# Designing an antibody against a TRAM domain-containing protein

How does an antibody grip a surface crowded with carboxylates? The site on this TRAM domain-containing protein mixes aspartates and glutamates with serines, exposed backbone and a few basic and nonpolar side chains. Polar groups that give up water on binding need new partners, so charge and shape have to be solved together.

Target sequence: MTDRSGTYTVVEPCNDHGTTTLREHPRNSTVHVVEYGDSEVESALSDLDAGTVVRVELEREGRRGNAWRAETAQPVSADPA

Starting antibody Fv (VH and VL): VH: QVQLVQSGAEVKKPGSSVKVSCKASGGSIRNQAISWVRQAPGQGLEWMGWILPKSGTTNYAQKFQGRVIITADESSNTAYMELNSLKSEDTAVYYCAKNIRYGRYYDGEIILNRIDIWGQGTMVTVSS VL: DIVLTQTPLSLPVSLGDQASISCRSSQSLLDDDGNNYLHWYLQKPGQSPKLLIYKGSRRASGVPDRFSGSGSGTDFTLKISRVEAEDLGVYFCSQTLSSDQITFGAGTKLELK

Here is the predicted structure of the unmutated complex.
Amino acid sequence: MTDRSGTYTVVEPCNDHGTTTLREHPRNSTVHVVEYGDSEVESALSDLDAGTVVRVELEREGRRGNAWRAETAQPVSADPA
Amino acid sequence: QVQLVQSGAEVKKPGSSVKVSCKASGGSIRNQAISWVRQAPGQGLEWMGWILPKSGTTNYAQKFQGRVIITADESSNTAYMELNSLKSEDTAVYYCAKNIRYGRYYDGEIILNRIDIWGQGTMVTVSS
Amino acid sequence: DIVLTQTPLSLPVSLGDQASISCRSSQSLLDDDGNNYLHWYLQKPGQSPKLLIYKGSRRASGVPDRFSGSGSGTDFTLKISRVEAEDLGVYFCSQTLSSDQITFGAGTKLELK
């Protein structure tokens, strides 16, 4: 069921149209999140700034090319160690 | 994560106005889509309108156009619905609710999706 | 306006029964993106509505798998495989195909015989 799971960097935070743009590590490929599993996931991604690292579980959304549904999202701590 | 808590019940006279508040917690209201939906006693659900607080964009159901004003205040993390020129038929429970947004295309238009978080409701009674 | 017609309006059941609720739309709810913009809610007595199914068939987070949605276009069905006491209440379908014209069905009351 899991199409992609891993660590991504926010390229463009969730915009007014509901789309979040992420970059995959280590491949550097870009994915667009256009659907969210629930409001918790939507809020988690919507409140992030560009450059933030997140761990997400993604599934392909519909027939549209590079569009994804985020099932989970956990920001990776940005604490300076 | 986001929770919506509404203001308390109100009793109003015909011809007056009511303003119901809807405070979000567990997240910022800024990036949300907020609908208002009412339910008269023993009746079904009736959508009144929505707001996108980030842009201030609103959309009202035709039935309520001209009588309803939906606003949001980011500093207090609160949305509001004001209904003017109240009639006895406006007696209902009023809900604020969060829609999930869905980008139809990568850069596409906003389509409001399902509502997945509802406030507890505010009873507004309009009587002489 | 897009009109949603639910049948039946009242559905008496015994616990453990299978229940089936229909929602028919006056216009197709299937969008060009391949999704049906029809959603199902349960309102238990004295409570706010709660989302069960979205986009015709997708279960919302935390919804038991005894709930299933099916259908496409104009005809949609919500099924409960084995009714439990916490399932009693009023079920509403809703459409969001046009975000300036969100509408709800009149509701189906699931109640004990």

Residues are numbered sequentially along each chain, not by an antibody convention. All structures and shifts in binding described here come from computation, and none has been checked by experiment. Each trial modifies the best design so far, called the incumbent, and is compared with it.

## Trial 1: heavy-chain N31D

Heavy-chain N31, in CDR-H1, rests against target S46 and hydrogen-bonds to its backbone and to target D47. If we introduce N31D, does binding go down?

Prediction: No, it holds about steady, and the starting design remains the incumbent.

The aspartate still touches S46, but loses the hydrogen bonds and puts a negative charge near D47. New hydrogen bonds, from heavy-chain S55 to target D16 and heavy-chain R101 to S46, may offset the cost.

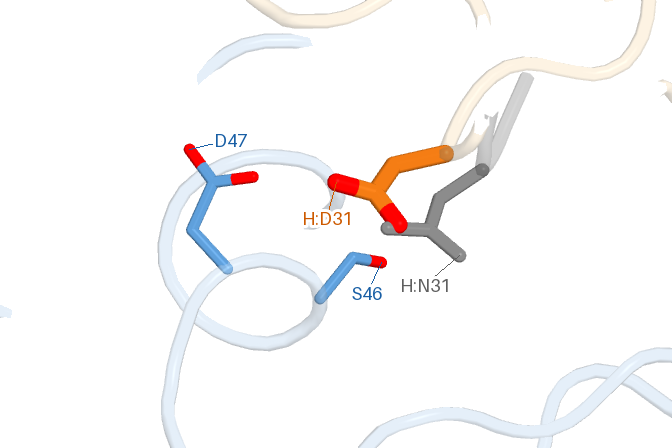
Heavy-chain N31D beside target S46 and D47, with the old side chain gray, the new one orange and target residues blue. Here and below, any dashes link polar atoms that lie close in one sampled model; a bond that most other predictions lack is treated as absent in the text.

## Trial 2: heavy-chain I100N / light-chain N35Y

Heavy-chain I100, in CDR-H3, nestles against target Y36, D38 and S39. Light-chain N35, in CDR-L1, only grazes target E61. Is binding up, down or flat after I100N/N35Y?

Prediction: Down. Neither change is kept.

The tyrosine lies against target E61 and G62 and hydrogen-bonds to the G62 backbone, while the asparagine makes only glancing contact. Losing the isoleucine's snug nonpolar fit probably outweighs the tyrosine's additions, though the pair cannot be separated.

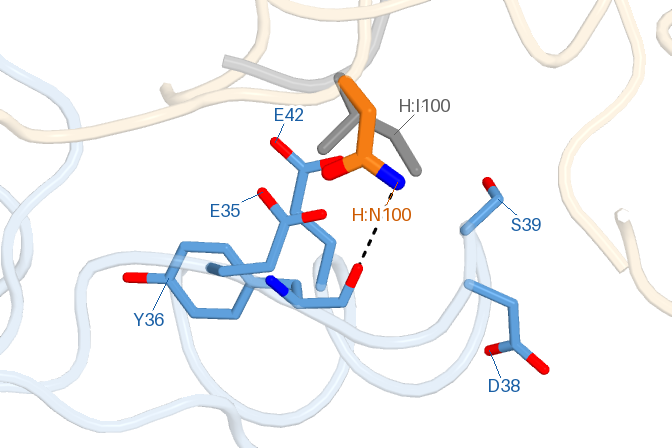
Heavy-chain I100N with target E35, Y36, D38, S39 and E42.

## Trial 3: heavy-chain S28K/K98A

Heavy-chain S28, in CDR-H1, has no lasting target contact. Heavy-chain K98, in CDR-H3, touches and hydrogen-bonds to target S39 and forms a salt bridge with target E42. What is the likely effect of S28K/K98A?

Prediction: Likely a loss in binding, so the incumbent stays.

The new lysine pairs with target D47, but the alanine holds nothing steadily. A positive charge has in effect moved from one place to another, and it is plausibly worth more beside S39 and E42, although neither change is tested alone.

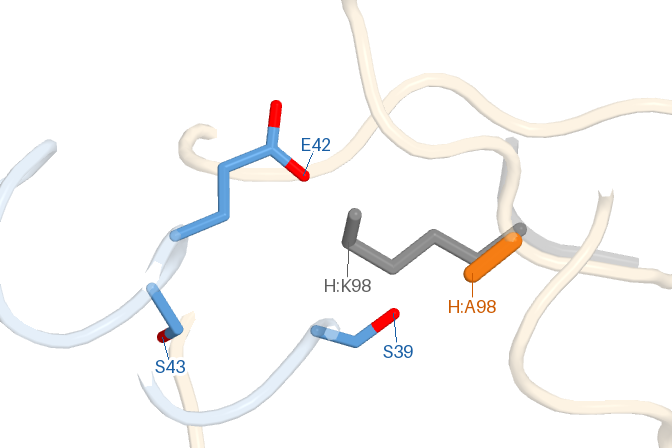
Heavy-chain K98A with target S39, E42 and S43.

## Trial 4: heavy-chain Y102L

The ring of heavy-chain Y102, in CDR-H3, lies against target V34, E35 and E61. How should Y102L rank against the incumbent in binding?

Prediction: About level, and the change is not adopted.

Leucine only brushes the target, and heavy-chain R101 loses its salt bridge to target E42. However, the backbone of heavy-chain R104 gains hydrogen bonds to target H17 and T19, so the loop may compensate by settling differently.

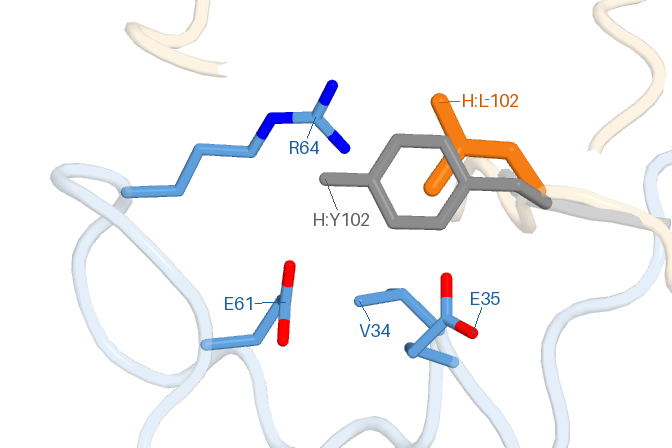
Heavy-chain Y102L with target V34, E35, E61 and R64.

## Trial 5: heavy-chain D116L

Heavy-chain D116, in CDR-H3, sits against target S39 and hydrogen-bonds to both its side chain and its backbone. What does D116L do to affinity?

Prediction: It lowers it sharply, and the change is dropped.

The variant cannot be placed reliably on the target, so there are no new contacts to read. Leucine is close to aspartate in shape but cannot accept hydrogen bonds, which suggests that the polar pairing with S39 anchors the interface.

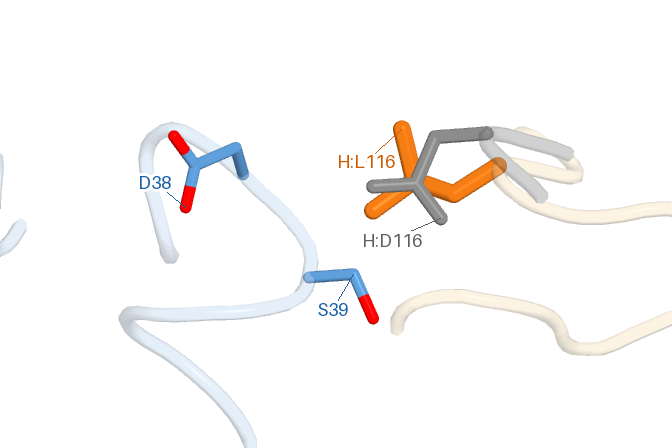
Heavy-chain D116L with target D38 and S39.

## Trial 6: heavy-chain Y105P/N113S

Within CDR-H3, heavy-chain Y105 leans on target R64, and heavy-chain N113 hydrogen-bonds to target E35. Would Y105P/N113S count as affinity-maturing?

Prediction: Yes, affinity improves, and this variant becomes the incumbent.

Proline keeps the R64 contact, while serine has no steady partner. Around target D16, heavy-chain L52 and S55 make contact as heavy-chain K54 loses its salt bridge, but that exchange also occurs in trials 1 and 2. The contacts therefore do not explain the gain. A change in the loop's preferred shape is possible, and neither substitution can take the credit alone.

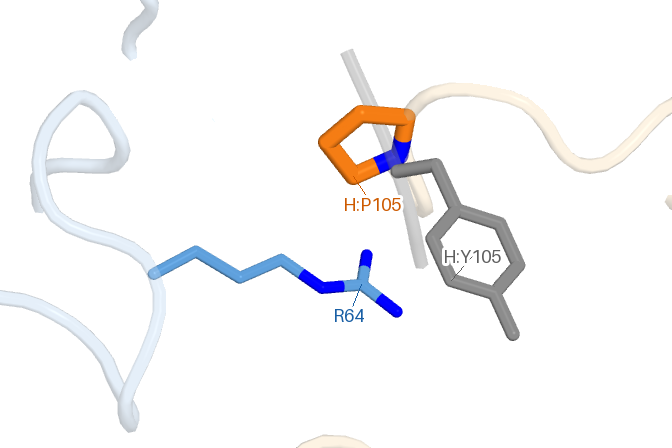
Heavy-chain Y105P beside target R64.

## Trial 7: heavy-chain D116R / light-chain K55Y

Heavy-chain D116 hydrogen-bonds to target S39, and light-chain K55, in CDR-L2, forms salt bridges with target E35 and E61. If we introduce D116R/K55Y, does binding go down?

Prediction: Yes, it drops steeply. The incumbent stands.

No trustworthy bound arrangement emerges. Arginine might seem suited to an acidic target, but like leucine it cannot replace the carboxylate as an acceptor for S39. Tyrosine also removes a positive charge between glutamates. Either could hurt, and trial 5 suggests that losing D116 may be enough.

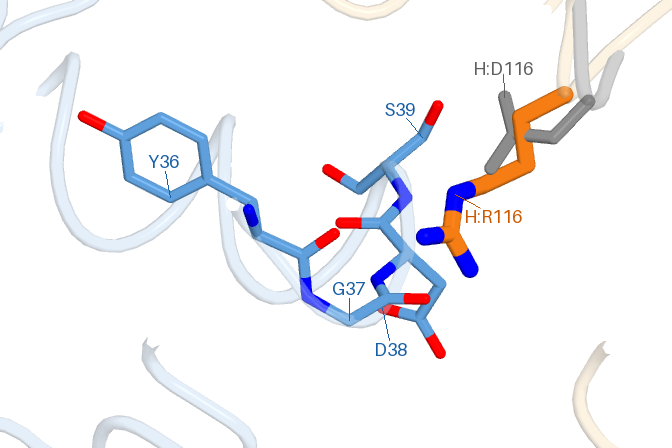
Heavy-chain D116R, with the variant overlaid on the earlier design's pose, near target Y36, G37, D38 and S39.

## Trial 8: heavy-chain I110L

Heavy-chain I110, in CDR-H3, rests against target H17. Is binding up, down or flat after I110L?

Prediction: Essentially flat, so isoleucine stays.

Leucine keeps the contact and adds a hydrogen bond from its backbone to H17. The histidine appears to accept either nonpolar neighbor, wherever the side chain branches.

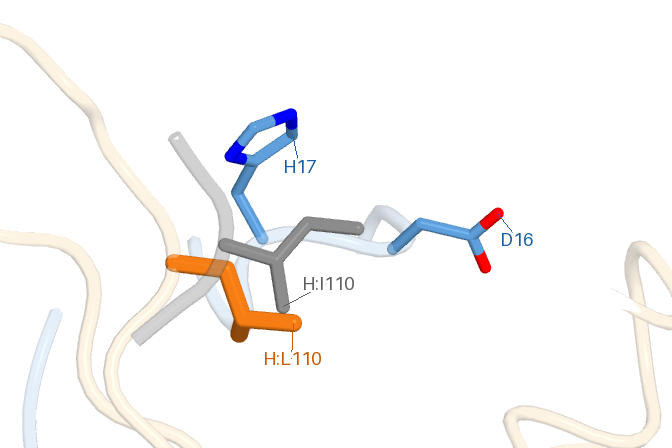
Heavy-chain I110L with target D16 and H17.

## Trial 9: heavy-chain G103N

Heavy-chain G103, in CDR-H3, makes backbone-to-backbone hydrogen bonds with target H17 and V34. What is the likely effect of G103N?

Prediction: Likely no real change in binding, and glycine is retained.

Asparagine preserves those bonds, touches V34 and hydrogen-bonds to target T19. There seems to be room for a side chain, but the new bond may only repay the cost of stripping water from the amide.

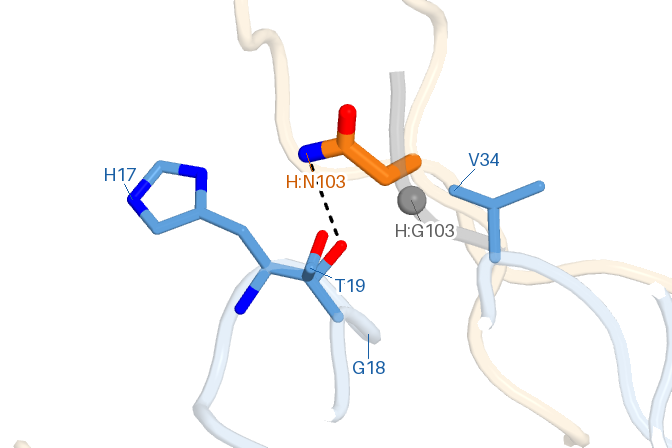
Heavy-chain G103N with target H17, G18, T19 and V34.

## Trial 10: heavy-chain S28R

Heavy-chain S28 still has no steady partner on the target. How should S28R rank against the incumbent in binding?

Prediction: Above it. S28R is carried forward alongside Y105P/N113S.

The arginine lies against target D47, and its backbone hydrogen-bonds to that residue. Although no salt bridge is modelled, added contact and a positive charge near an acid probably help. The gain comes despite lost hydrogen bonds from heavy-chain Q32 to target S43 and heavy-chain G103 to target H17. Since lysine also reaches D47, this strengthens the suspicion that K98A causes the loss in trial 3.

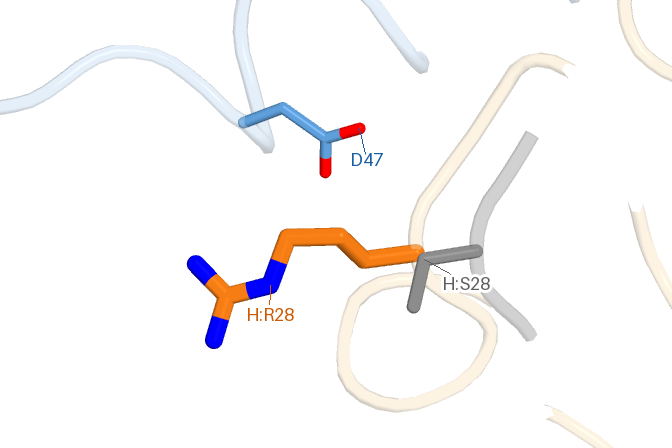
Heavy-chain S28R beside target D47.

## Trial 11: heavy-chain N31D / light-chain Y54S

Heavy-chain N31 hydrogen-bonds to target S46 and D47. Light-chain Y54, a framework residue, lightly skims target E35, Y36, G37 and R69. What does N31D/Y54S do to affinity?

Prediction: It lowers it greatly, and both changes are discarded.

The aspartate again sits near the like charge of D47, and the serine has no lasting contact. Heavy-chain R28 trades its earlier hold on D47 for a salt bridge, while heavy-chain R101 loses a salt bridge to target D16.

Because N31D alone is predicted to be neutral in trial 1, suspicion falls on Y54S, whose original ring may brace neighboring binding residues. The incumbent has changed since then, however, so N31D may now cost more.

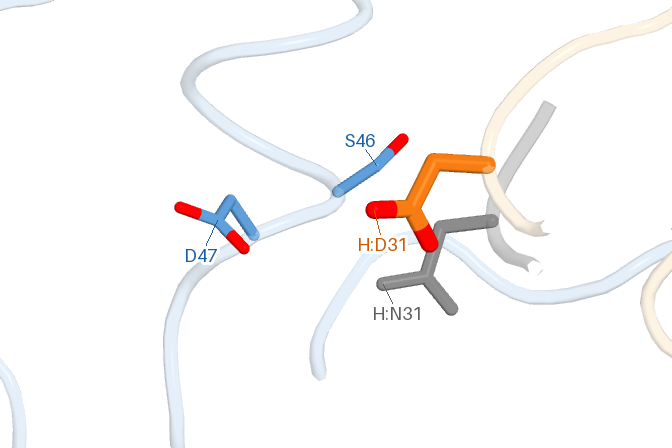
Heavy-chain N31D with target S46 and D47.

## Trial 12: heavy-chain N99I

Heavy-chain N99, in CDR-H3, has only a faint contact with target E42. Would N99I count as affinity-maturing?

Prediction: Yes, affinity rises, and N99I joins the incumbent.

Isoleucine is just as marginal a contact, so the benefit is probably indirect, perhaps through steadying the loop. Elsewhere, heavy-chain V2 meets target E40, and heavy-chain Y102 and S113 hydrogen-bond to target E61 and E35, respectively. Heavy-chain K98 and D116 each give up part of their contact with target S39.

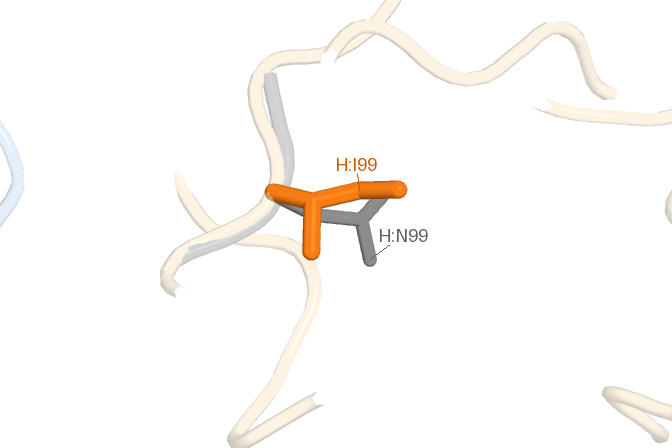
Heavy-chain N99I, with no target residue near enough to draw.

## Trial 13: heavy-chain P105Y

Heavy-chain P105 sits against target R64. If we introduce P105Y, restoring the original residue, does binding go down?

Prediction: No, it stays about the same, and proline remains.

Tyrosine touches R64 too, so either ring seems adequate. This hints that N113S matters more to the gain in trial 6, although the intervening changes leave that uncertain.

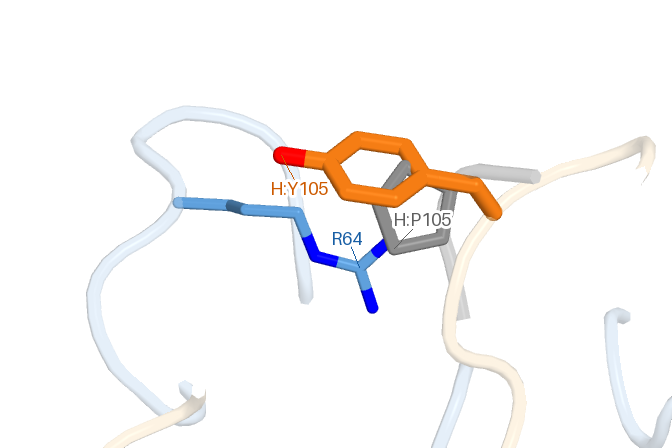
Heavy-chain P105Y beside target R64.

## Trial 14: heavy-chain R101F

Heavy-chain R101, in CDR-H3, forms salt bridges with target D16 and E42 and lies against target G18. It also hydrogen-bonds to target S46, to the backbone of target N15 and, through its own backbone, to E42. Is binding up, down or flat after R101F?

Prediction: Far down. Arginine stays.

Phenylalanine touches target H17 and G18 but makes none of those polar links, and heavy-chain L52 and S55 lose hold of D16. A neutral ring presumably cannot replace a charged hydrogen-bond donor that ties an acidic loop to an acidic helix.

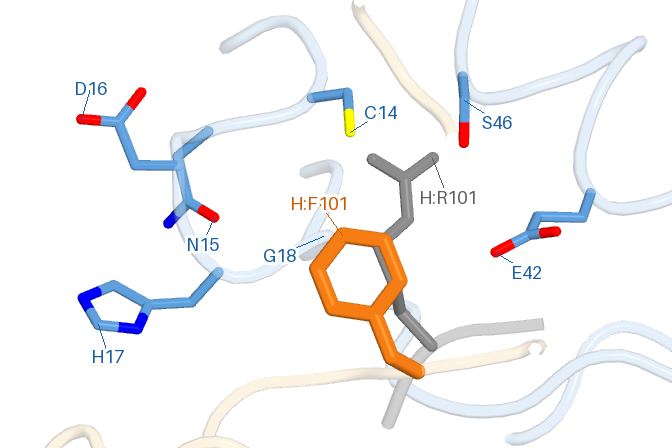
Heavy-chain R101F with target C14, N15, D16, H17, G18, E42 and S46.

## Trial 15: heavy-chain Y102F

Heavy-chain Y102 contacts target V34, E35 and E61, and now also hydrogen-bonds to E61. What is the likely effect of Y102F?

Prediction: Likely little change in binding, so the incumbent is kept.

Phenylalanine covers the same residues without the hydrogen bond. Together with Y102L, this suggests that neither the hydroxyl nor the aromatic ring is essential.

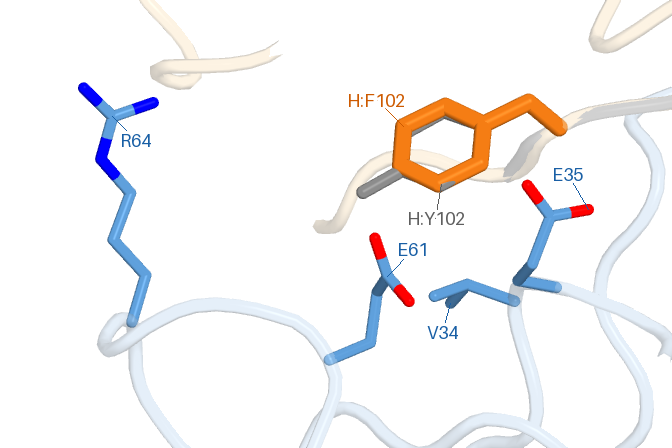
Heavy-chain Y102F with target V34, E35, E61 and R64.

## The final design

The best design comes from trial 12 and carries heavy-chain S28R/N99I/Y105P/N113S, with the light chain unchanged. It is predicted to bind far better than the start, and its interface is modelled with confidence.

Final sequence: VH: QVQLVQSGAEVKKPGSSVKVSCKASGGRIRNQAISWVRQAPGQGLEWMGWILPKSGTTNYAQKFQGRVIITADESSNTAYMELNSLKSEDTAVYYCAKIIRYGRPYDGEIILSRIDIWGQGTMVTVSS VL: DIVLTQTPLSLPVSLGDQASISCRSSQSLLDDDGNNYLHWYLQKPGQSPKLLIYKGSRRASGVPDRFSGSGSGTDFTLKISRVEAEDLGVYFCSQTLSSDQITFGAGTKLELK

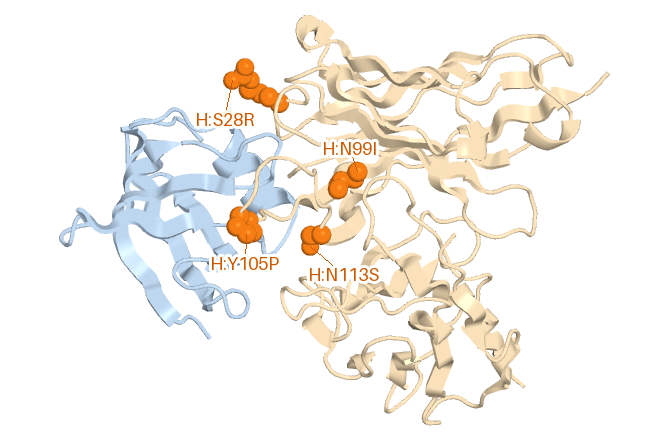
The final complex, with the target pale blue, the antibody pale orange and side chains that differ from the start as orange spheres.

## What this target wants from a binder

The predictions favor a CDR-H3 with precisely placed polar anchors: arginine at heavy-chain 101 spanning target D16 and E42, and aspartate at heavy-chain 116 holding target S39. Evidence from paired changes also supports keeping heavy-chain K98 near target E42, nonpolar heavy-chain I100 against target Y36, and light-chain Y54 and K55. Heavy-chain R114 and light-chain R58 pair with target glutamates but are untested.

Around that core, predicted binding benefits from arginine at heavy-chain 28 beside target D47, isoleucine at heavy-chain 99, and Y105P/N113S as a pair. Heavy-chain positions 102, 103, 105 and 110 tolerate the alternatives tried, and extra contacts there need not help.

The predictions argue against replacing polar anchors with nonpolar side chains, adding positive charge where the target needs a hydrogen-bond acceptor, and assuming that a residue with little direct contact is expendable.